# A minibinder against a Blastococcus N-acetyltransferase domain

Target, an N-acetyltransferase domain-containing protein from Blastococcus: MHERGEATYLIAWDGDVPCGRVSLFHRSKYERVREVLGDIPEINALEATSRGVGIGSRLIASAEESARTLGATRMGLAVEHGNGGARRLYERLGYVEWEHGDVVDRWVERDGDGTVVREHADLCSYLVRRLT

Starting binder, 68 residues: GRLERFRPAPPSSIDGIEILAAYVVELDDPDRGEYILALVYRDDGLTFLRISRVNREQRDAWLARLAR

Co-folded model of the target and the binder:
């Protein structure tokens, strides 16, 4: 019932040049997160230029404000173990690894016709922040 | 699906954020009450597009916030 209306997408431009994007799921894609924390919004697919102008943190702040507008008091996200840059950014912004271990990020790779080409399962750390 | 064009809500500025345009699009399935909200704004020299798929209660809350 809630699956079709439960996402926010943000895109940022510097002038005419796209410089970042982020997706916010209004509830976690991970069953274990939903079981433990309930329906908390969750950041996904953060991409930002590496120019060091803080695009990533600004996209996260905008997603957090959107989550507050939805009534959320916490925000979660998964980060792959090899992505130290993203992990450092989230930790700097106050995200803390939860005490329930890794989540498994499952996704499918599709070709131009929509046919599944490959299935993926990645272990990720799960981080949570209290929104004030 | 049907698109309902919505005139931008009254201009507002929240904490220095300049709202350039706001749109509400009612999706084609009225029984589900689904909407697309689009907000274009400028913050500290960058332009942002925020696109959300929401239900009626979330749309109403969003519009009320923009009216402030």
């Amino acid at each position: 019932m809630h699956e079709r209306g439960e996402a926010t997408y943000l895109i940022a431009w510097d002038g005419d040049v796209p410089c970042g994007r982020v997706s916010l799921f209004h509830r976690s894609k991970y069953e274990r997160v939903r079981e433990v924390l309930g329906d908390i919004p969750e950041i996904n697919a953060l991409e930002a230029t590496s120019r060091g102008v803080g695009i990533g943190s600004r996209l996260i702040a905008s997603a957090e404000e959107s989550a507050r507008t939805l009534g959320a008091t916490r925000m979660g996200l998964a980060v792959e173990h090899g992505n130290g840059g993203a992990r450092r950014l989230y930790e700097r912004l106050g995200y803390v690894e939860w005490e329930h271990g890794d989540v498994v990020d499952r996704w499918v790779e599709r070709d131009g016709d929509g046919t599944v080409v490959r299935e993926h399962a990645d272990l990720c750390s799960y981080l949570v922040r209290r929104l004030t | 699906g049907r698109l309902e064009r919505f005139r931008p809500a009254p201009p507002s500025s929240i904490d220095g954020i300049e709202i350039l345009a706001a749109y509400v699009v009612e999706l084609d399935d009225p029984d589900r009450g689904e909407y697309i909200l689009a907000l274009v704004y400028r913050d500290d020299g960058l332009t942002f597009l925020r696109i959300s798929r929401v239900n009626r209660e979330q749309r109403d809350a969003w519009l009320a916030r923009l009216a402030r």

The site is an exposed strand of the target, running from Ala7 to Trp13, and the neighbouring helix, from Ile55 to Thr69. The binder lays its fifth strand alongside, with backbone hydrogen bonds from its Thr47, Leu49, Ile51 and Arg53 to the target's Trp13, Ile11, Tyr9 and Ala7, respectively. Binder Leu46, Phe48 and Arg50 reach across both target strand and helix, while Tyr41 and Asp44 meet the helix.

All structures and binding effects here are computed rather than measured, and they may be mistaken. Each trial is compared with the incumbent, the best design up to that point.

## The paired strand and the target's helix

Trial 1. Swap in L46G and I51P, and the binder is predicted to end up much weaker. The variant cannot be placed on the target with confidence, so we have only the old contacts to reason from. Leu46 rests against the target's Asp14, Ile55 and Arg58, and glycine has no side chain to put there. Ile51 pairs with target Tyr9, whereas proline lacks a backbone NH and fits poorly in a sheet. Either could account for the loss.

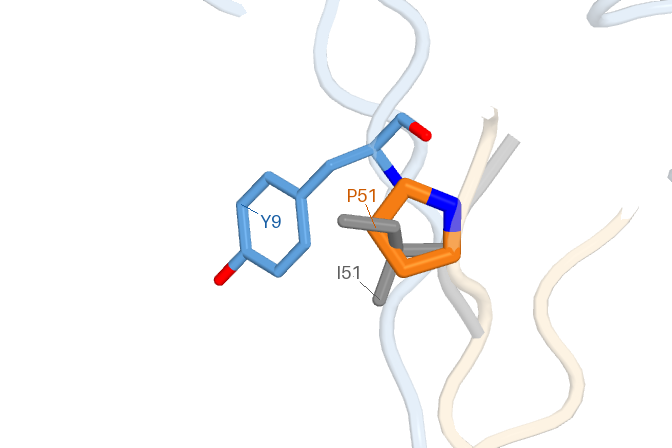
I51P near target Tyr9, with the variant laid onto the earlier pose, the old side chain in gray, the new in orange and the target in blue. Here and below, any dashes link polar atoms that lie close in one sampled model; the text follows the consensus of the predictions, so the two can differ.

Trial 2. Adding D43T and R65N should leave binding about the same. Asp43, on the binder's fourth strand, only grazes target Arg58, and threonine makes no lasting contact. On the binder's helix, Arg65 gives up a salt bridge to target Glu65 for an asparagine that just brushes Thr69. That bridge seems dispensable, as exposed ion pairs often are. The starting design remains the incumbent.

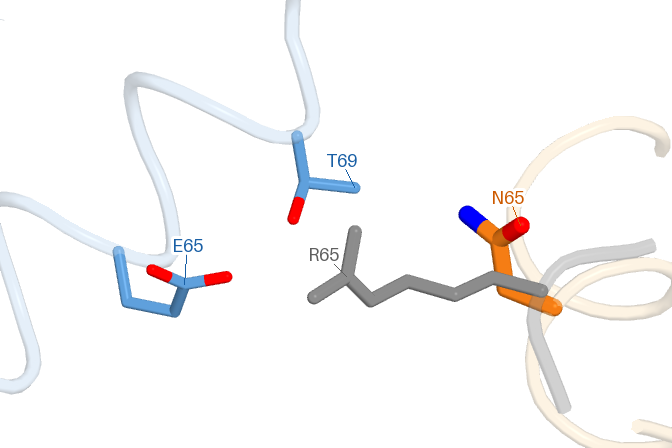
R65N beside the target's Glu65 and Thr69.

Trial 3. The binder is changed by D43R and V54I, and the prediction is a large gain in binding. Arg43 lies against target Ser62, where aspartate hardly reached the helix; position 54, on the fifth strand, has no steady contact either way. Binder Phe48 now also meets Ser62, and Arg50 hydrogen bonds to Thr69. Lost are the binder's Asp44 salt bridge to target Arg58, its Ser52 hydrogen bond to Thr8 and its Gln58 contact with Leu70.

I suspect the long arginine helps seat the binder on the helix, though Ile54 could contribute indirectly. Both changes go into the new incumbent.

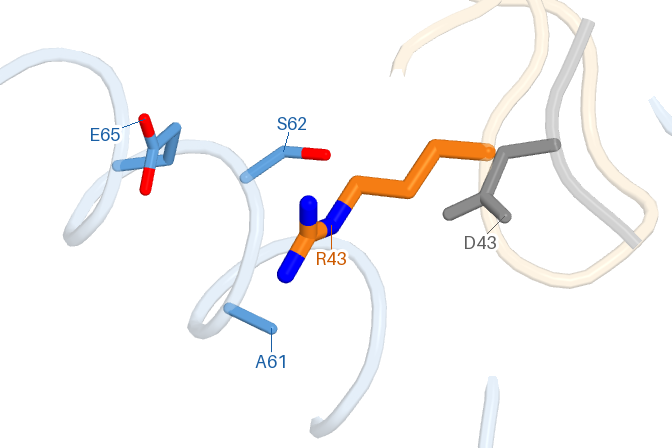
D43R with the target's Ala61, Ser62 and Glu65.

## Side chains between strand and helix

Trial 4. With R43M, F48L, R50M and I51V swapped in, the modelled binder is far weaker. Met43 still covers target Ser62 and adds Ala61, and Val51 preserves the pairing with Tyr9. But Leu48 touches only Ala12, where phenylalanine also reached Leu59 and Ser62. Met50 keeps Thr8 and Leu10 while letting go of Ser66 and Thr69. Binder Ser52 regains its hydrogen bond to Thr8, and Tyr41 loses its own to Ser62. The likely problem is a looser hold on the helix, though no single change can be blamed.

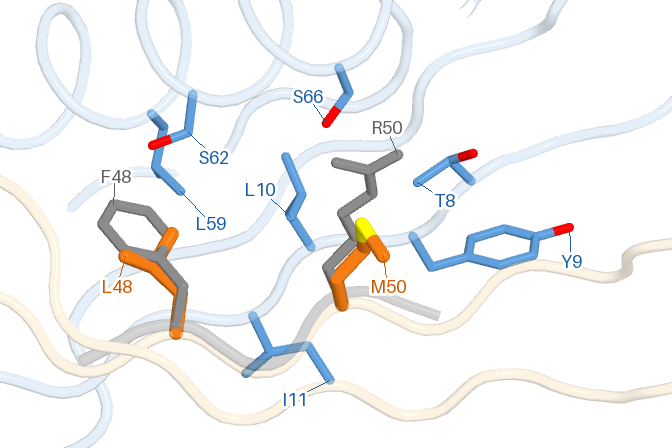
R50M and F48L among target residues including Thr8, Leu10, Leu59, Ser62 and Ser66.

Trial 5. Adding Y41K and R43V should weaken binding sharply. Lys41 retains the tyrosine's hydrogen bond to target Ser62 and gains a salt bridge to Glu65, while the short Val43 leaves Ser62 and only skims Arg58. Perhaps the aromatic ring and the long arginine cover the helix in a way that a new ion pair cannot make up for.

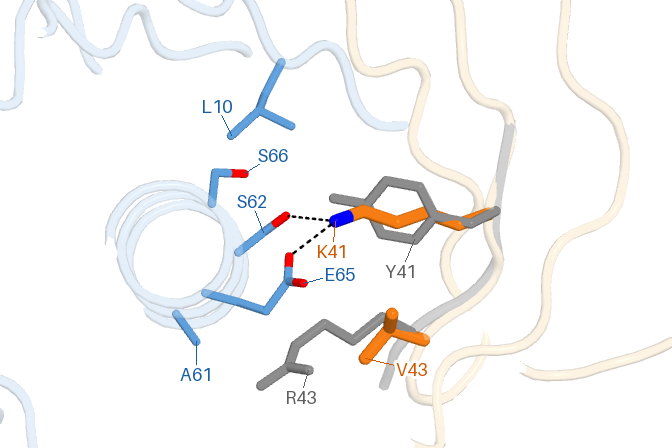
Y41K and R43V with the target's Leu10, Ala61, Ser62, Glu65 and Ser66.

Trial 6. The binder takes L46Q and R50Y, and a severe impairment is predicted. No reliable bound arrangement emerges. In the incumbent, Leu46 sits among the target's Asp14, Cys19, Ile55 and Arg58, a partly greasy niche that may not suit a polar amide. Arg50 runs over Thr8, Leu10 and Ser66 to hydrogen bond with Thr69, a path that a rigid tyrosine might be unable to follow. The incumbent from trial 3 stands.

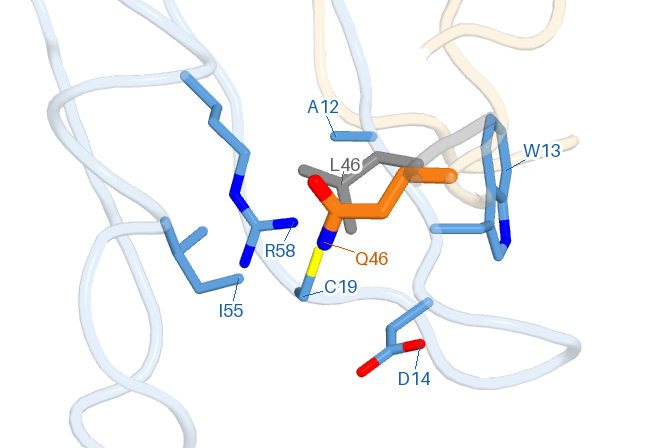
L46Q laid onto the earlier pose, near the target's Ala12, Trp13, Asp14, Cys19, Ile55 and Arg58.

## The loop at 44 and the binder's framework

Trial 7. Swap in I17R, D44F, R50K and S52V, and the binder comes out stronger in the prediction. Phe44, in the loop before the paired strand, keeps the backbone hydrogen bond and side-chain contact with target Arg58, and spreads onto Ala61, Ser62 and Glu65. Binder Arg43 moves from Ser62 to Glu65 and forms a salt bridge, and Leu49 adds packing against target Ile11.

Lys50 holds Thr8 and Leu10 without the arginine's contacts to Ser66 and Thr69, so the Thr69 hydrogen bond appears optional. Val52 touches Thr8 as serine did, and Arg17, on the third strand, makes less contact with Glu65 than isoleucine did. The broad ring at 44 is my best guess for the gain, but it is never tested alone. All four changes are carried forward.

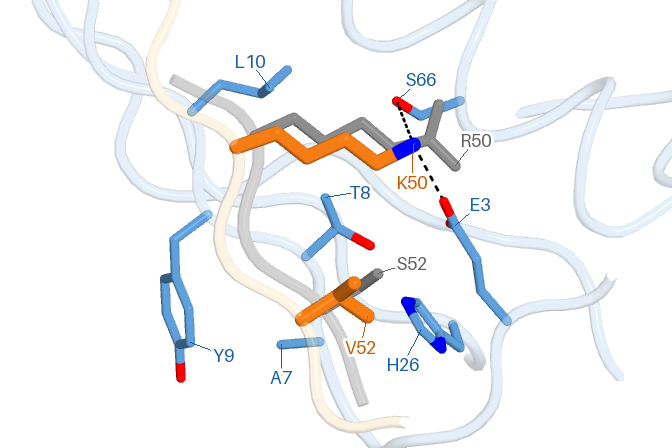
R50K and S52V with target residues including Ala7, Thr8, Tyr9, Leu10, His26 and Ser66.

Trial 8. Adding S12V and V24S should make binding tighter. These positions lie on the binder's second and third strands, and neither has a lasting target contact before or after, so the contacts do not explain the gain. An effect on the binder's own fold is possible. This variant becomes the incumbent.

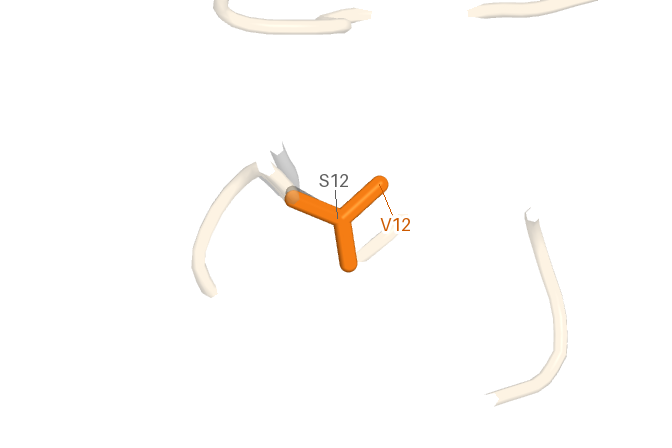
S12V, with no target residue close enough to be drawn.

Trial 9. The binder is changed by Q58E and W62T, with no net effect expected on binding. Both sit on the binder's helix, and neither the old nor the new side chains engage the target steadily. That is presumably why even the loss of a tryptophan goes unnoticed. Neither change is kept.

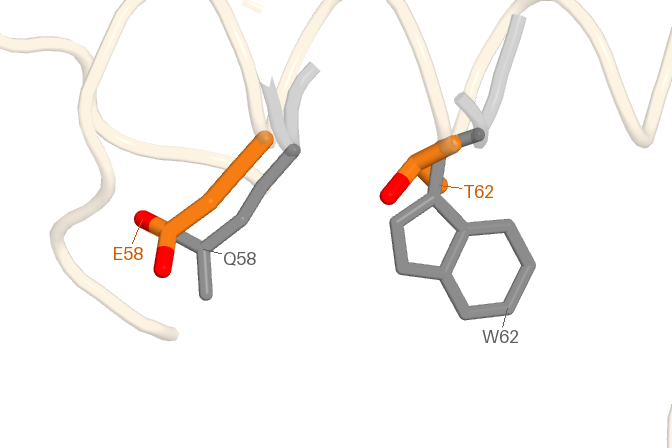
Q58E and W62T, with no target residue within drawing range.

## The fourth and fifth strands and the periphery

Trial 10. Put in R43L and F48V, and the computed binding is much weaker. Leu43 packs against target Ser62 and Glu65 but cannot form the arginine's salt bridge. Val48 touches Leu10 in place of Ala12, Leu59 and Ser62. The loss spreads to the neighbours: binder Tyr41 loses its hydrogen bond to Ser62, and Leu46 leaves Cys19 and Ile55. As in trial 4, a smaller residue at 48 seems unable to span strand and helix, although both trials also remove Arg43.

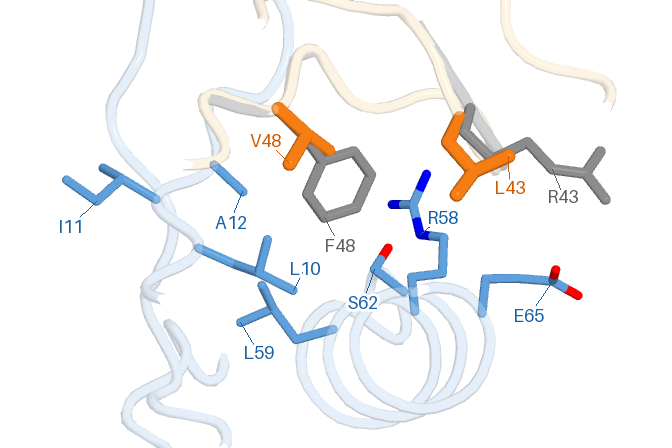
F48V and R43L with target residues including Leu10, Ala12, Leu59, Ser62 and Glu65.

Trial 11. Adding R32E, Y41L, F48M and R53Y should weaken binding greatly. Glu32, in a binder loop that had no steady contact, gains a salt bridge to target Arg4. Tyr53 also packs on Arg4, at the cost of the arginine's salt bridge to Glu6. Centrally, Leu41 has no hydroxyl for Ser62 and loses touch with the target, Met48 keeps Ala12 and Ser62 but misses Leu59, and binder Leu46 slips off Ile55. New contacts at the rim apparently cannot pay for these losses. All three replacements for Phe48 lose Leu59, which suggests that the ring's reach matters.

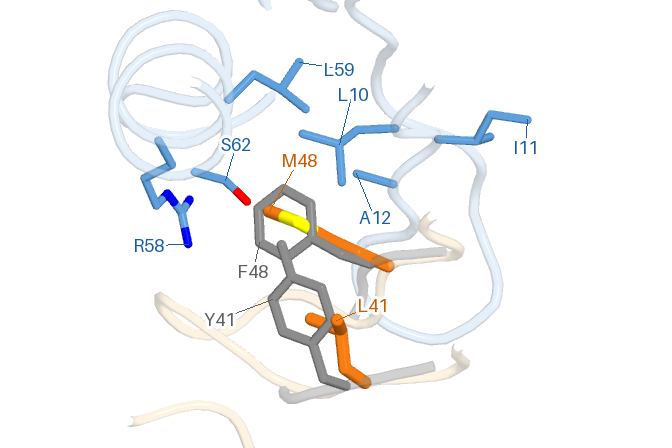
F48M and Y41L with target residues including Leu10, Ala12, Arg58, Leu59 and Ser62.

Trial 12. The binder receives I14L and Q58E, and predicted binding is essentially unchanged. Position 14 on its second strand and position 58 on its helix make no persistent target contact in either form, so the added charge probably has no partner to attract or repel.

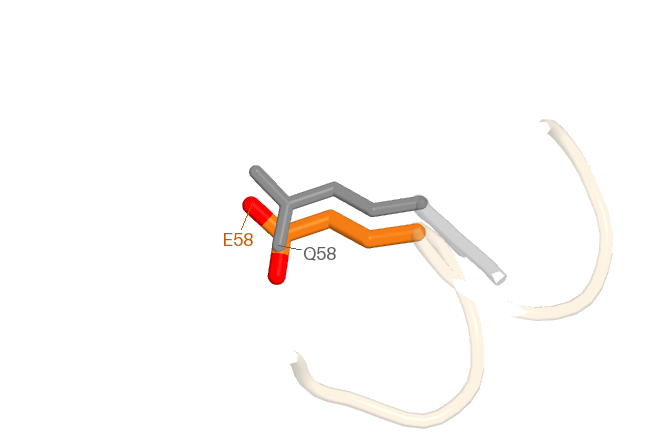
Q58E, with no target residue near enough to show.

Trial 13. Swap in I14L and R68Q, and the binder is expected to bind just like the incumbent. Position 14 again stays clear of the target, as does the binder's C-terminal residue, whether arginine or glutamine. The design from trial 8 stays in place.

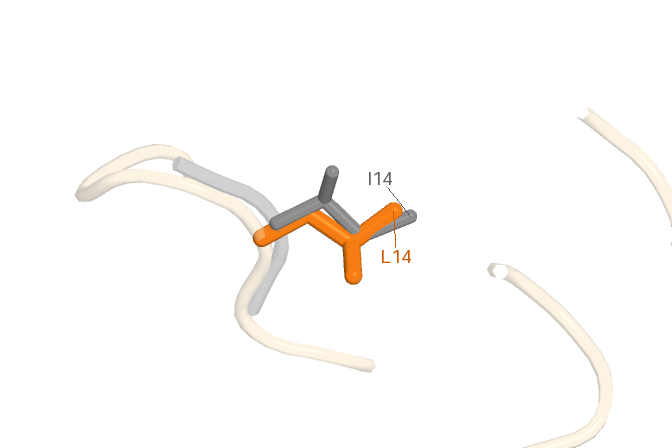
I14L, with no target residue close enough to appear.

## Along the hairpin and beside it

Trial 14. Adding G45M, T47D, L49I and I51L should make binding weaker. The backbone pairing with target Trp13, Ile11 and Tyr9 survives, and Met45 merely grazes Arg58, as glycine did. Ile49 keeps the leucine's packing on Trp13 but loses that on Ile11. This may be part of the cost. Aspartate is also a poorer strand former than threonine, and the loop may prefer glycine's flexibility.

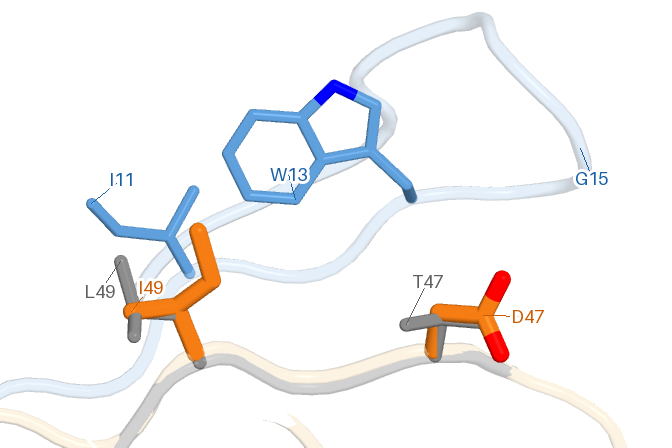
L49I and T47D beside the target's Ile11, Trp13 and Gly15.

Trial 15. The binder is changed by F44Y and I51N, and the prediction is impaired binding. Tyr44 retains all of the phenylalanine's contacts and adds a hydrogen bond to target Glu65, while Asn51 still pairs with Tyr9. The contacts therefore offer no explanation. Asparagine may support the strand less well than isoleucine, or the new hydroxyl may cost more to strip of water than it returns.

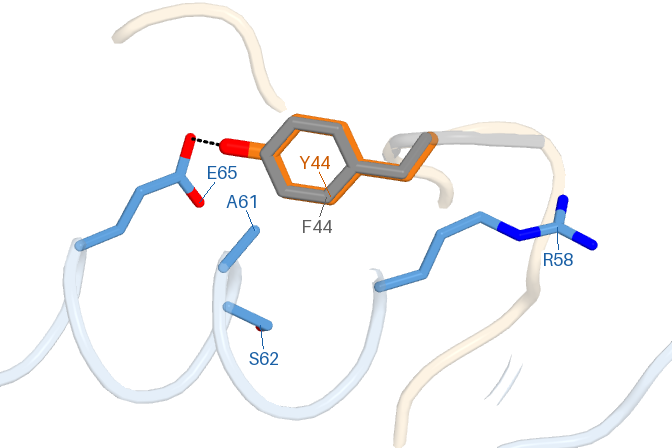
F44Y against the target's Arg58, Ala61, Ser62 and Glu65.

Trial 16. With E26P and N55S swapped in, modelled binding stays level with the incumbent. Neither position, on the binder's third and fifth strands respectively, has a steady target contact before or after. Proline is tolerated here, plausibly because position 26, unlike 51, does not pair with the target. Neither change is adopted.

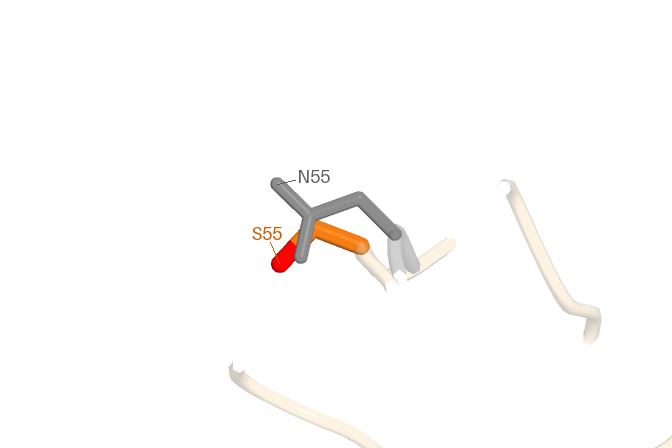
N55S, with no target residue in drawing range.

## What this target wants

The best design overall comes from trial 8 and carries S12V, I17R, V24S, D43R, D44F, R50K, S52V and V54I. It is predicted to bind far better than the start, and its modelled interface is a confident one.

Final binder: GRLERFRPAPPVSIDGREILAAYSVELDDPDRGEYILALVYRRFGLTFLKIVRINREQRDAWLARLAR

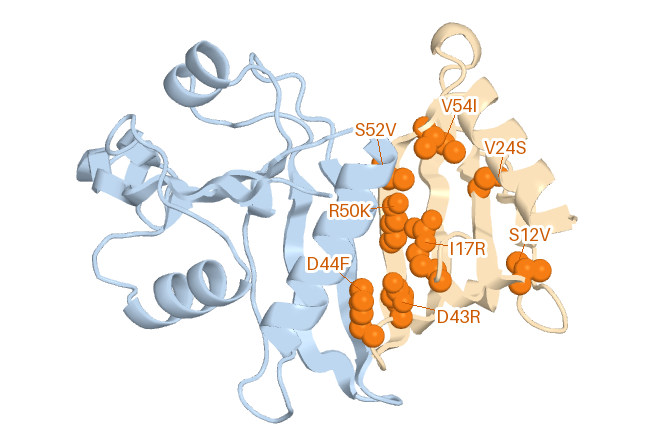
The final complex, with the target in pale blue, the binder in pale orange and the side chains that differ from the start as orange spheres.

The predictions favor a binder that extends the target's sheet and covers the adjacent helix with large side chains. Because every trial combines changes, the preferences at individual positions are inferences. Binder Thr47, Leu49 and Ile51 supply the backbone pairing, with Leu49 also packing on target Ile11 and Trp13. Position 46 appears to need a hydrophobic side chain such as leucine for Cys19 and Ile55, and position 48 an aromatic ring that reaches from Ala12 to Leu59.

Over the target's helix, the favored binder residues are Tyr41 to hydrogen bond with Ser62, the long, positive Arg43 to pair with Glu65, and Phe44 to lie along the stretch from Arg58 to Glu65. Position 50 suits a flexible, basic side chain across Thr8 and Leu10; in the final model its lysine also hydrogen bonds to Ser66. Binder Arg53 meets target Glu6 at the end of the paired strand.

The predictions argue against proline or poor strand formers in the paired segment, glycine or a polar residue at 46, smaller side chains at 48, and giving up central packing for an extra salt bridge. The changes tried on the binder's own helix and C-terminus make little difference to computed binding.